# Minibinder design against a SnoaL-like domain-containing protein

The target was a SnoaL-like domain-containing protein from Pseudomonadota.

Target sequence: MSYSPCPSTEEAVTRIIVFFEQLTPGDVAAIDRFYAPQARFKDPFNEVQGVAPIQQIFSHMFVALHEPRFVVTGRVVQGAQCFLTWDFVFRFRNFQQGRTQTVRGVSHLVLDAQGLITLHRDYWDAAEELYEKLPVVGWLMRWLKKRASS

Starting binder sequence: GEKEEAKELLKFIMGNYALGKGEDYKEVDDYIDNTDIFDELYEEQKKLSDEQIDKIIDEVVEEAGSLTAIEVLELFLEKFKKAN

Folding the sequences together gives this model.
Amino acid sequence: MSYSPCPSTEEAVTRIIVFFEQLTPGDVAAIDRFYAPQARFKDPFNEVQGVAPIQQIFSHMFVALHEPRFVVTGRVVQGAQCFLTWDFVFRFRNFQQGRTQTVRGVSHLVLDAQGLITLHRDYWDAAEELYEKLPVVGWLMRWLKKRASS
Amino acid sequence: GEKEEAKELLKFIMGNYALGKGEDYKEVDDYIDNTDIFDELYEEQKKLSDEQIDKIIDEVVEEAGSLTAIEVLELFLEKFKKAN
């Protein structure tokens, strides 16, 4: 039994972190270099399978938000999987002069033998619960959570 | 302010919801920007107790399976107005 992460997994995770942190709208076209063709993606809002719908989720982020970026703050790698902690930093597009927003979260990634992501699940931390207190958004988030568990 | 932030989050959330269902998120953004749907939801929700809203959430969970993002928003509004 290895007492360290698989060298290829650790190298793949490093490559993925660089991709996420340096992601631009143009880089979204290259997402198939990091995701397996039938990769599954889940976050608080949706669950999809395949590179094309995952690509659209990343593209939408750049359309909907001003200067969105991920800052990876930690990693735990074990076997063919990892957990990344991150800050997701952005401004709302209609308030480009407004305050910077930070959402903290975790990505669970599972990799195949080639180091491609086969499973990507995002968990948003306490910021998700804070958004539940906003008007309209609060009950909408509760609905999304209940829909996911039913 | 808080209301304006909530509207932008609604657009982001429902845009992602639309993508997950294979829909065009731009249509959802335009709908929210060009109609009164957010303002109506905002005003109608204030007339309801938390318990009434939770009941409506449960109803929409049951009813929304094949609905588009826009249809989900309209269903919530319909139920909020009916509950008053």
């Amino acid at each position: 039994m290895s007492y360290s992460p698989c060298p290829s997994t650790e190298e793949a995770v490093t490559r993925i972190i660089v991709f996420f942190e340096q992601l631009t709208p143009g880089d979204v076209a290259a997402i198939d270099r990091f995701y397996a063709p039938q990769a599954r993606f889940k976050d608080p809002f949706n669950e999809v399978q395949g590179v094309a719908p995952i690509q659209q989720i990343f593209s939408h982020m750049f359309v909907a938000l001003h200067e969105p970026r991920f800052v990876v703050t930690g990693r735990v790698v074990q076997g063919a999987q990892c957990f990344l902690t991150w800050d997701f930093v952005f401004r709302f597009r209609n308030f480009q002069q407004g305050r910077t927003q930070t959402v903290r979260g975790v990505s669970h990634l599972v990799l195949d033998a080639q180091g491609l992501i086969t499973l990507h699940r995002d968990y948003w931390d306490a910021a998700e619960e804070l958004y539940e207190k906003l008007p309209v958004v609060g009950w909408l988030m509760r609905w999304l959570k209940k829909r996911a568990s039913s | 302010g808080e209301k304006e932030e909530a509207k932008e989050l609604l657009k982001f959330i429902m845009g992602n919801y639309a993508l997950g269902k294979g829909e065009d998120y731009k249509e959802v953004d335009d709908y929210i920007d060009n109609t009164d749907i957010f303002d109506e939801l905002y005003e109608e929700q204030k007339k309801l107790s938390d318990e009434q809203i939770d009941k409506i959430i449960d109803e929409v969970v049951e009813e929304a399976g094949s609905l588009t993002a826009i249809e989900v928003l309209e269903l919530f509004l319909e139920k909020f107005k009916k509950a008053n």

All structures and binding effects here were predicted rather than measured, and experiments might show otherwise.

## Round 1: Tyr17Glu and Tyr42Trp

Binder Tyr17, in helix 1, lay against target Trp143 and Arg147, and Tyr42, in helix 3, against target Pro135. The variant's predicted interaction kept about the strength of the starting design, which remained the template for further substitutions.

Glu17 formed a salt bridge with target Arg147 and Trp42 reached target Val136, but packing lost elsewhere around Pro135 and Val136 may have offset both.

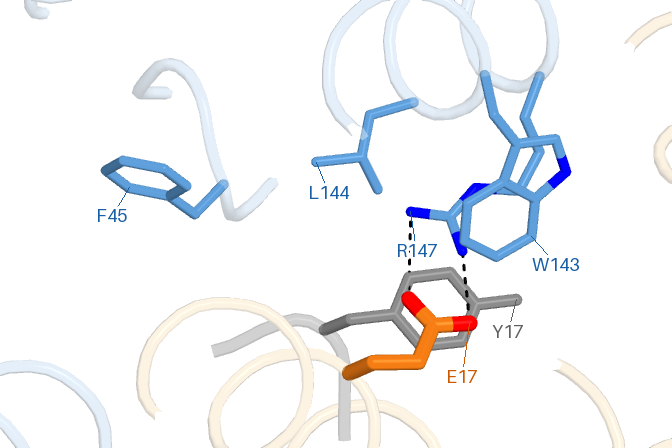
Tyr17Glu, with the old side chain gray, the new one orange, and target residues including Trp143 and Arg147 blue. The close-ups each come from a single predicted structure, whose polar contacts are dashed; some don't hold up in repeat predictions, and the text doesn't count them.

## Round 2: Asp29His and Tyr42Arg

Binder Asp29, in helix 2, had no lasting contact, while Tyr42 touched target Pro135. These substitutions raised predicted affinity and entered the template.

His29 packed and hydrogen-bonded with target His60, Arg42 kept the proline contact, and binder Phe12 reached target Trp124. The histidine pairing plausibly helped, though neither substitution was tested alone.

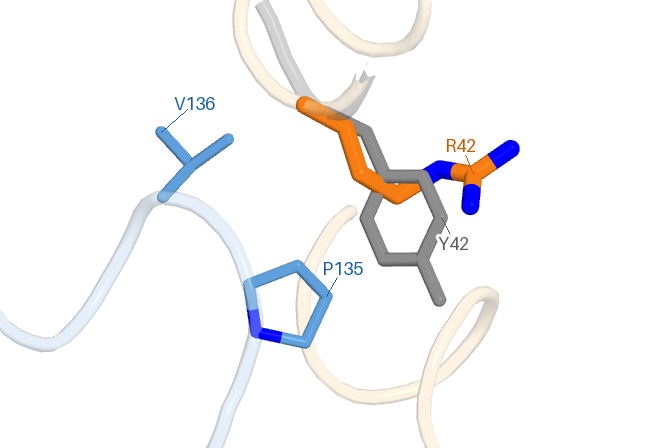
Tyr42Arg beside target Pro135 and Val136.

## Round 3: Phe12His

Binder Phe12, in helix 1, sat among target Phe45, His60, Ala64, Leu65 and Trp124. The variant was a weaker predicted hit than the template and was dropped.

His12 retained only Ala64 and Leu65. A smaller, polar ring probably suited this largely hydrophobic pocket less well.

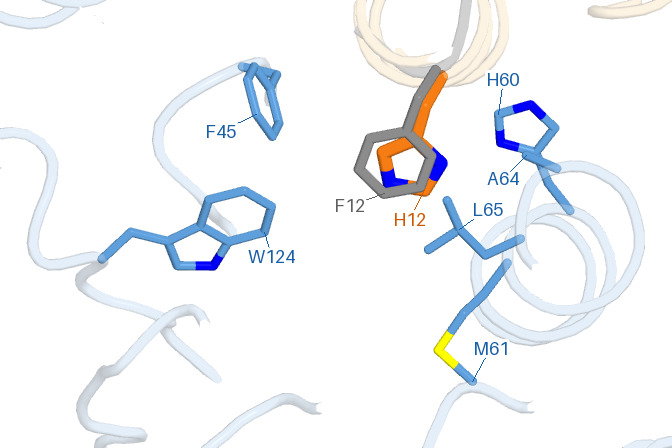
Phe12His among target Phe45, His60, Ala64, Leu65 and Trp124.

## Round 4: Leu9Phe

Binder Leu9, in helix 1, touched target Phe92, Tyr131 and Val137. Modelled engagement of the target intensified, and Phe9 joined the template.

The ring kept those partners and added target Leu130 and Leu134. Although some packing elsewhere was lost, the larger side chain likely filled this nonpolar recess better.

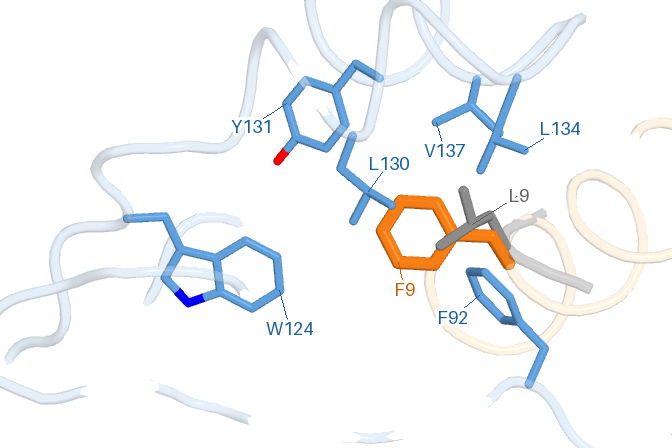
Leu9Phe among target Phe92, Leu130, Tyr131, Leu134 and Val137.

## Round 5: Tyr17Val and Gly20Glu

In binder helix 1, Tyr17 rested on target Trp143 and Arg147, while Gly20 grazed target Asn46, Glu47 and Val48. Predicted affinity was compromised, so the template stood.

Val17 kept only Trp143. Glu20 touched Asn46, hydrogen-bonded to the Glu47 backbone and formed a salt bridge with Arg147. These contacts did not explain the decline, although stripping water from a carboxylate can cost more than its bonds repay.

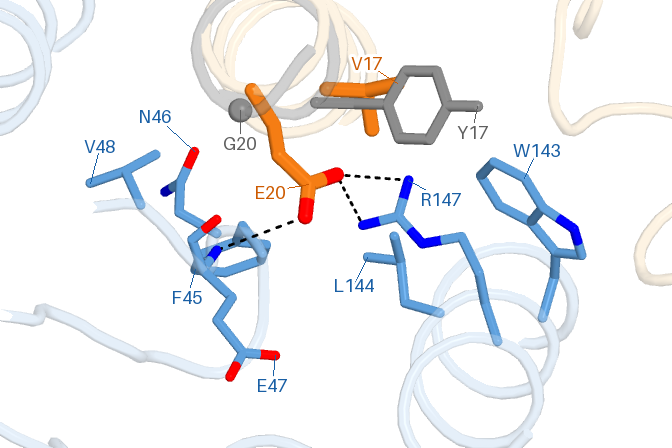
Gly20Glu and Tyr17Val near target Asn46, Glu47, Trp143 and Arg147.

## Round 6: Glu5Lys and Val61Ala

Binder Glu5, in helix 1, lay along target Phe92 and Phe95, and Val61, in helix 4, along target Lys146 and Arg147. The target was predicted to find this variant a looser partner, and it was set aside.

Lys5 lost Phe95 and came near target Arg99, while Ala61 hardly reached the target. Charge repulsion, lost packing or both could have been responsible.

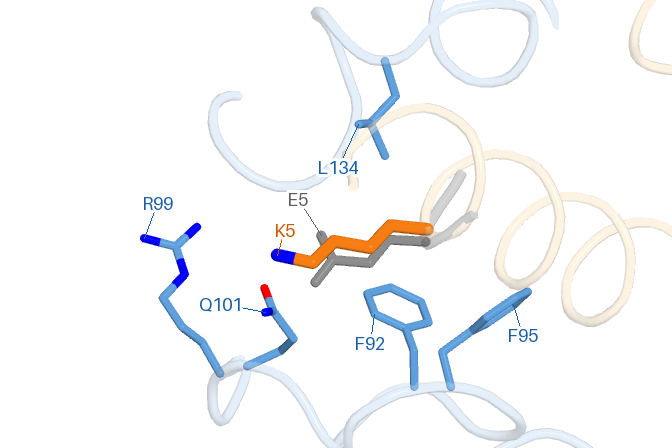
Glu5Lys near target Phe92, Phe95 and Arg99.

## Round 7: Leu19Ile and Asp58Ala

Binder Leu19, in helix 1, contacted target Gln56, Ile57 and His60, and Asp58, in helix 4, formed a salt bridge with target Lys146. The computed interaction gained strength, and both substitutions were carried forward.

Ile19 kept the same neighbors. Ala58 gave up the bridge, while the binder's own Ile57 met target Lys146. Isoleucine's branching may have fitted better, or the bridge may have been worth little.

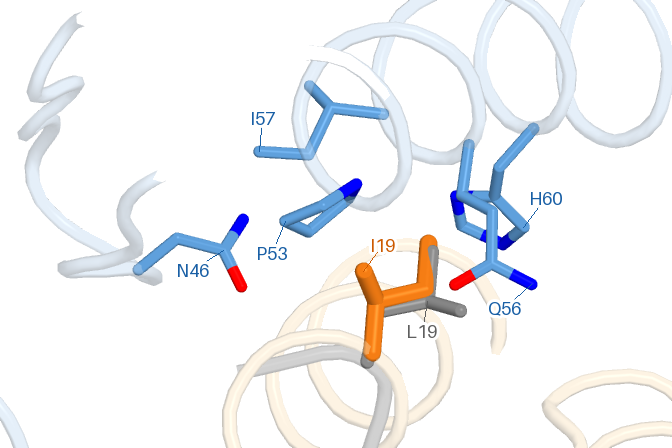
Leu19Ile against target Gln56, Ile57 and His60.

## Round 8: Glu8Asp and Ala64Tyr

Binder Glu8, in helix 1, touched target Phe92 and hydrogen-bonded to target Asn94. The binder's Ala64, in helix 4, brushed target Trp143. The pair lowered predicted affinity and was not kept.

Asp8 traded the Asn94 bond for one to the backbone of target Arg93. Tyr64 found no stable partner, so it may have added bulk without return.

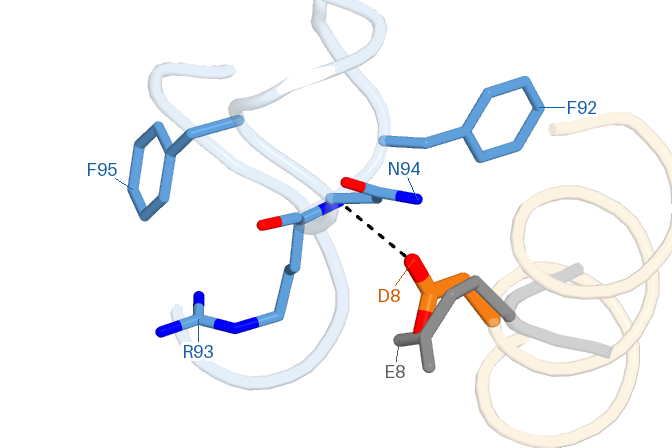
Glu8Asp beside target Phe92, Arg93 and Asn94.

## Round 9: Glu8Asp and Tyr17Val

Binder Glu8 still met target Phe92 and Asn94, and Tyr17 still met target Trp143 and Arg147. This variant was a stronger predicted hit and became the template.

Asp8 hydrogen-bonded to the backbones of target Arg93 and Asn94 and to the Asn94 side chain, perhaps gripping that loop more closely. Val17 stayed on Trp143. Each substitution had appeared in an unfavorable pair, suggesting that Gly20Glu and Ala64Tyr had been the liabilities, or that context mattered.

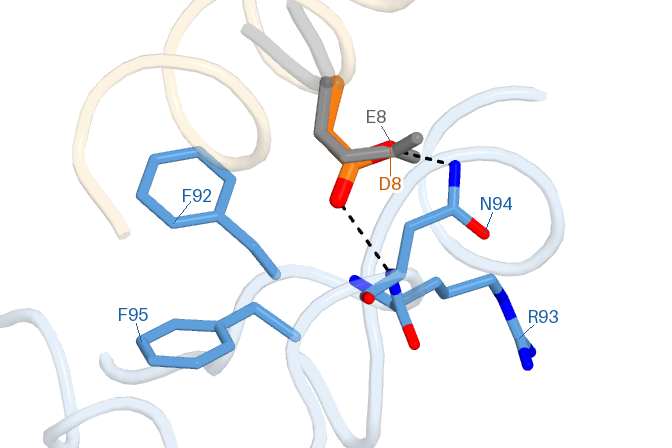
Glu8Asp with target Phe92, Arg93, Asn94 and Phe95.

## Round 10: Ile19Met

Binder Ile19 sat against target Gln56, Ile57 and His60. With methionine, modelled engagement waned sharply, so Ile19 stayed.

Met19 touched the same residues, and modest shifts elsewhere did not explain so large a drop. A flexible, unbranched chain may have been costlier to hold in place.

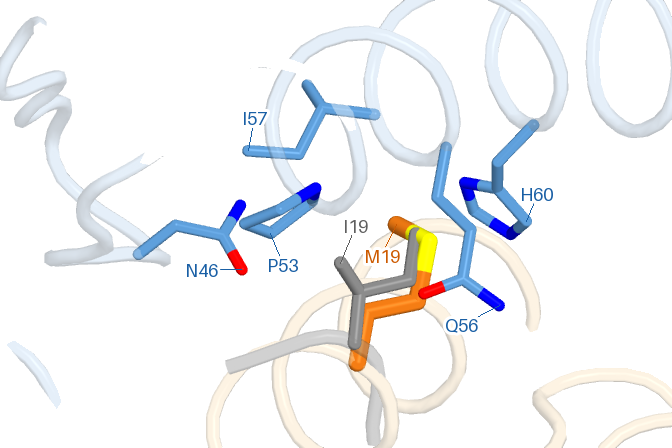
Ile19Met against target Gln56, Ile57 and His60.

## Round 11: Leu41Val and Val61Ala

Binder Leu41, in helix 3, covered target Val136 and Trp139, and Val61 touched target Lys146 and Arg147. Predicted affinity was severely compromised, and neither substitution was retained.

Val41 kept its partners, but Ala61 lost Arg147, and binder Asn16 and Gln45 lost hydrogen bonds to the target. Shortening two nonpolar side chains may have unsettled the wider interface.

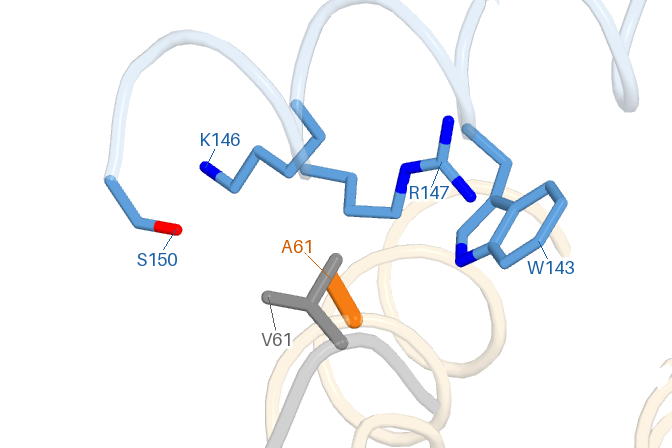
Val61Ala near target Trp143, Lys146 and Arg147.

## Round 12: Phe9Ala and Gln45Tyr

Binder Phe9 contacted target Phe92, Tyr131 and Val137. Gln45, in binder helix 3, hydrogen-bonded to target Trp139 and the Val136 backbone. The substitutions were expected to give the target a looser partner, leaving the template unchanged.

Ala9 lost Tyr131, and Tyr45 lay on Trp139 without either bond. Both an underfilled recess and the missing bonds were plausible causes.

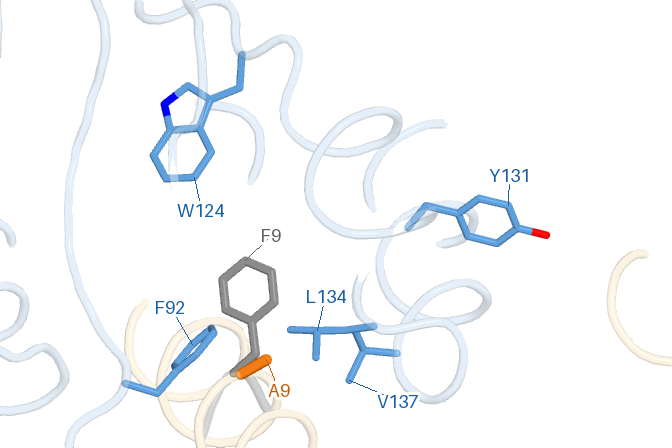
Phe9Ala among target Phe92, Tyr131 and Val137.

## Round 13: Gly15Arg and Tyr25Phe

Binder Gly15, in helix 1, skimmed target His60, and Tyr25, in helix 2, leaned on target His60 and Val63. The predicted interaction lost much of its strength, and the variant was discarded.

It could not be placed reliably on the target, so no contacts could be read. Arginine may have lacked room where glycine had been, but its effect was not isolated.

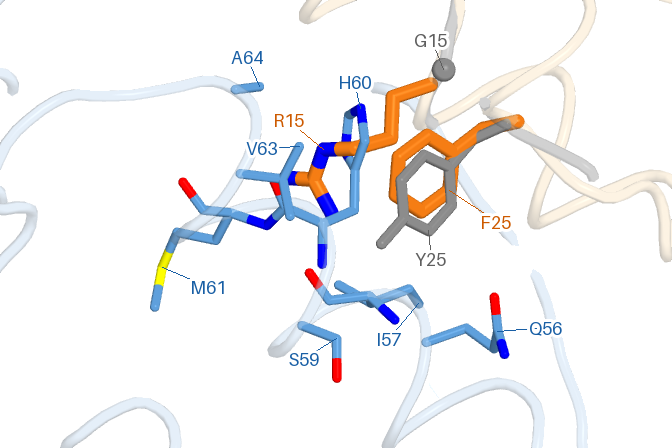
Tyr25Phe and Gly15Arg laid onto the template's pose, near target His60 and Val63.

## Round 14: Glu2Tyr and Phe9Tyr

Binder Glu2, early in helix 1, touched target Leu134, while Phe9 met target Phe92, Tyr131 and Val137. The two tyrosines greatly lowered computed affinity and were rejected.

Tyr2 stayed on Leu134. Tyr9 reached target Leu130 and Leu134 and hydrogen-bonded to the Leu130 backbone, but lost Tyr131. Burying a hydroxyl there may have been costly, though Tyr2 could also have contributed.

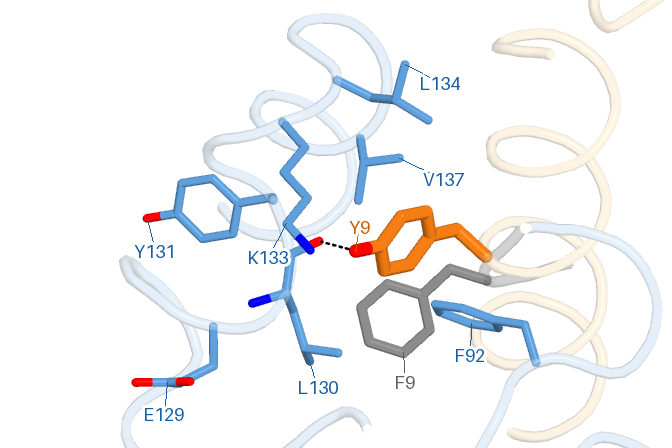
Phe9Tyr among target Phe92, Leu130, Tyr131 and Leu134.

## Round 15: Gly1Asp and Asp8Glu

The binder's terminal Gly1 grazed target Phe95, and Asp8 held the target loop from Phe92 to Asn94. The variant was a comparable predicted hit, and the template stayed.

Asp1 remained peripheral. Glu8 lost both backbone bonds but kept the Asn94 side-chain bond and gained Phe95. Either acid therefore seemed acceptable, hinting that Val17 had mattered in round 9.

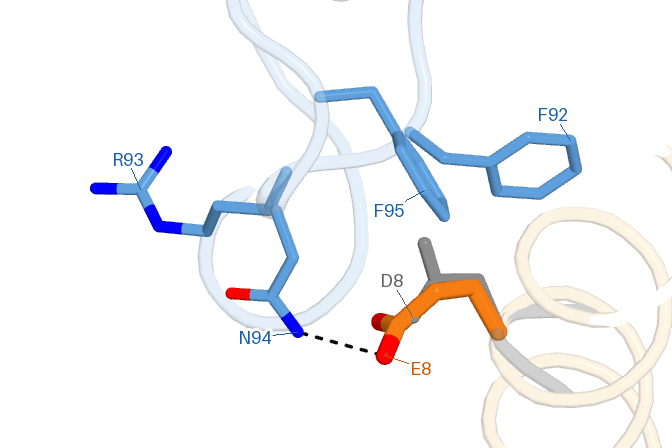
Asp8Glu beside target Phe92, Arg93, Asn94 and Phe95.

## Round 16: Tyr25Trp

Binder Tyr25 rested on target His60 and Val63. Modelled engagement persisted essentially unchanged, and tyrosine was retained.

Trp25 kept both contacts and added a hydrogen bond to target Gln56. That bond may simply have replaced one with water.

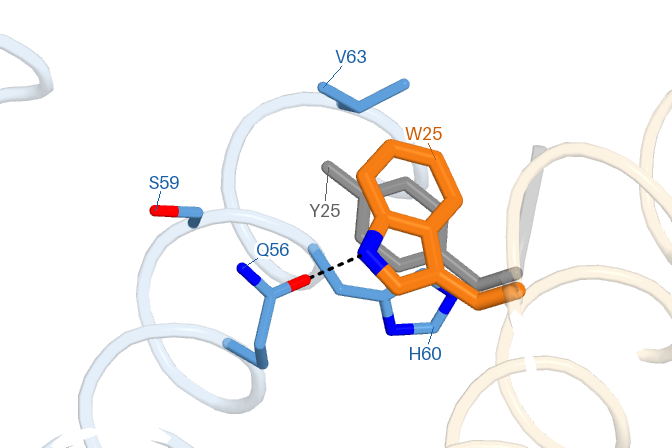
Tyr25Trp near target Gln56, His60 and Val63.

## Round 17: Ile19Arg and Val60Ser

Binder Ile19 met target Gln56, Ile57 and His60, and Val60, in helix 4, met target Trp143. The target was predicted to find this variant a far looser partner, so it was dropped.

Arg19 lost His60, Ser60 made no lasting contact, and binder Asp8 lost its bonds to the target backbone. Making two nonpolar sites polar probably outweighed the contacts gained elsewhere.

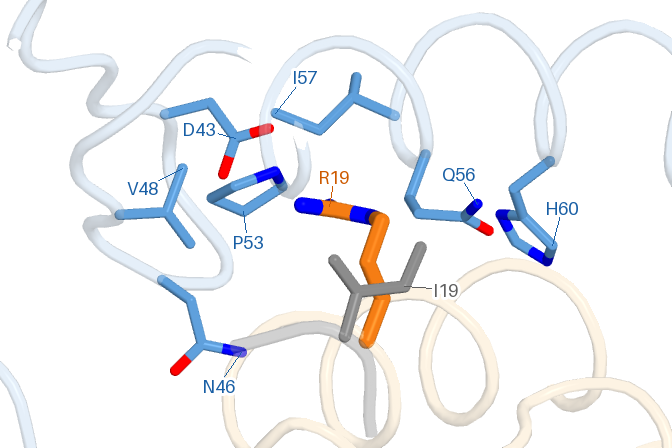
Ile19Arg near target Gln56, Ile57 and His60.

## Round 18: Glu5Tyr and Ile19Phe

Binder Glu5 lay along target Phe92 and Phe95, and Ile19 against target Gln56, Ile57 and His60. The computed interaction lost a great deal of strength against the template, which was kept.

Both rings retained their predecessors' partners, so direct contacts gave no explanation. Binder Phe12 and His29 both lost target Ala64, possibly because the added bulk shifted the binder.

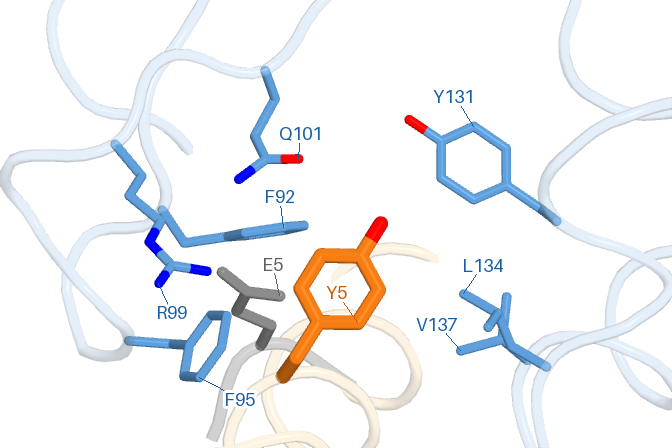
Glu5Tyr near target Phe92, Phe95 and Arg99.

## Round 19: Phe12Asn and Ile13Met

In binder helix 1, Phe12 contacted target Phe45, Ala64, Leu65 and Trp124, and Ile13 contacted target Phe45, Leu140 and Met141. Predicted affinity was heavily compromised, and the template stood.

No dependable binding pose emerged. Losing the phenyl ring was a likely contributor, consistent with round 3, while Met13's share remained unknown.

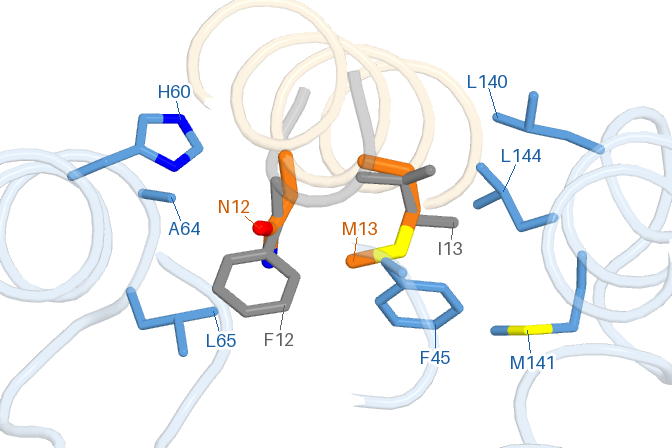
Ile13Met and Phe12Asn among target Phe45, Leu65, Leu140 and Met141.

## The final design and what the predictions favored

The best design came from round 9 and was predicted to bind far better than the start. It carried Glu8Asp, Leu9Phe, Tyr17Val, Leu19Ile, Asp29His, Tyr42Arg and Asp58Ala.

Final binder sequence: GEKEEAKDFLKFIMGNVAIGKGEDYKEVHDYIDNTDIFDELREEQKKLSDEQIDKIIAEVVEEAGSLTAIEVLELFLEKFKKAN

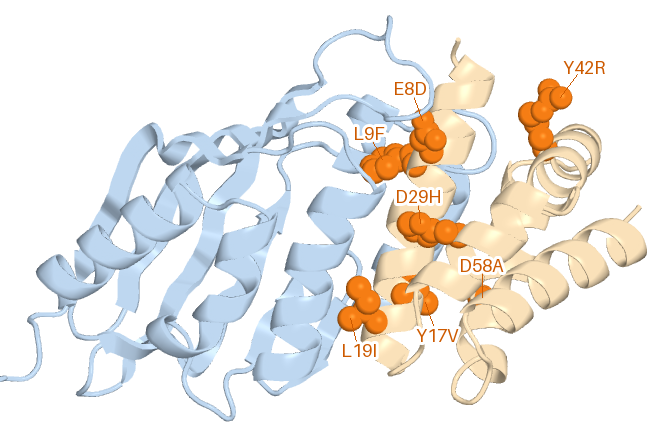
The final complex, with the target pale blue, the binder pale orange, and side chains that differ from the start as orange spheres.

The predictions favored a closely fitted hydrophobic face on binder helix 1. Single substitutions supported phenylalanine at positions 9 and 12 and isoleucine over methionine at 19, with Ile13 and Val17 completing the face. Around it, they accommodated either acid at position 8 beside target Asn94, and tyrosine or tryptophan at 25 and histidine at 29 beside target His60.

Binder helices 3 to 5 covered the target's Trp139 and Trp143. Evidence here came from paired substitutions, but favored keeping the nonpolar bulk of binder Leu41, Val60 and Val61 and the hydrogen bonds of Gln45. The salt bridge from Asp58 appeared dispensable.

The predictions disfavored polar residues at binder position 12. With less certainty, since other substitutions accompanied them, they also disfavored alanine or tyrosine at 9, arginine or phenylalanine at 19, charged replacements for Gly15 and Gly20, and lysine at 5 near target Arg99. Extra hydrogen bonds and salt bridges did not reliably raise predicted affinity, so the safer course was to preserve the nonpolar fit.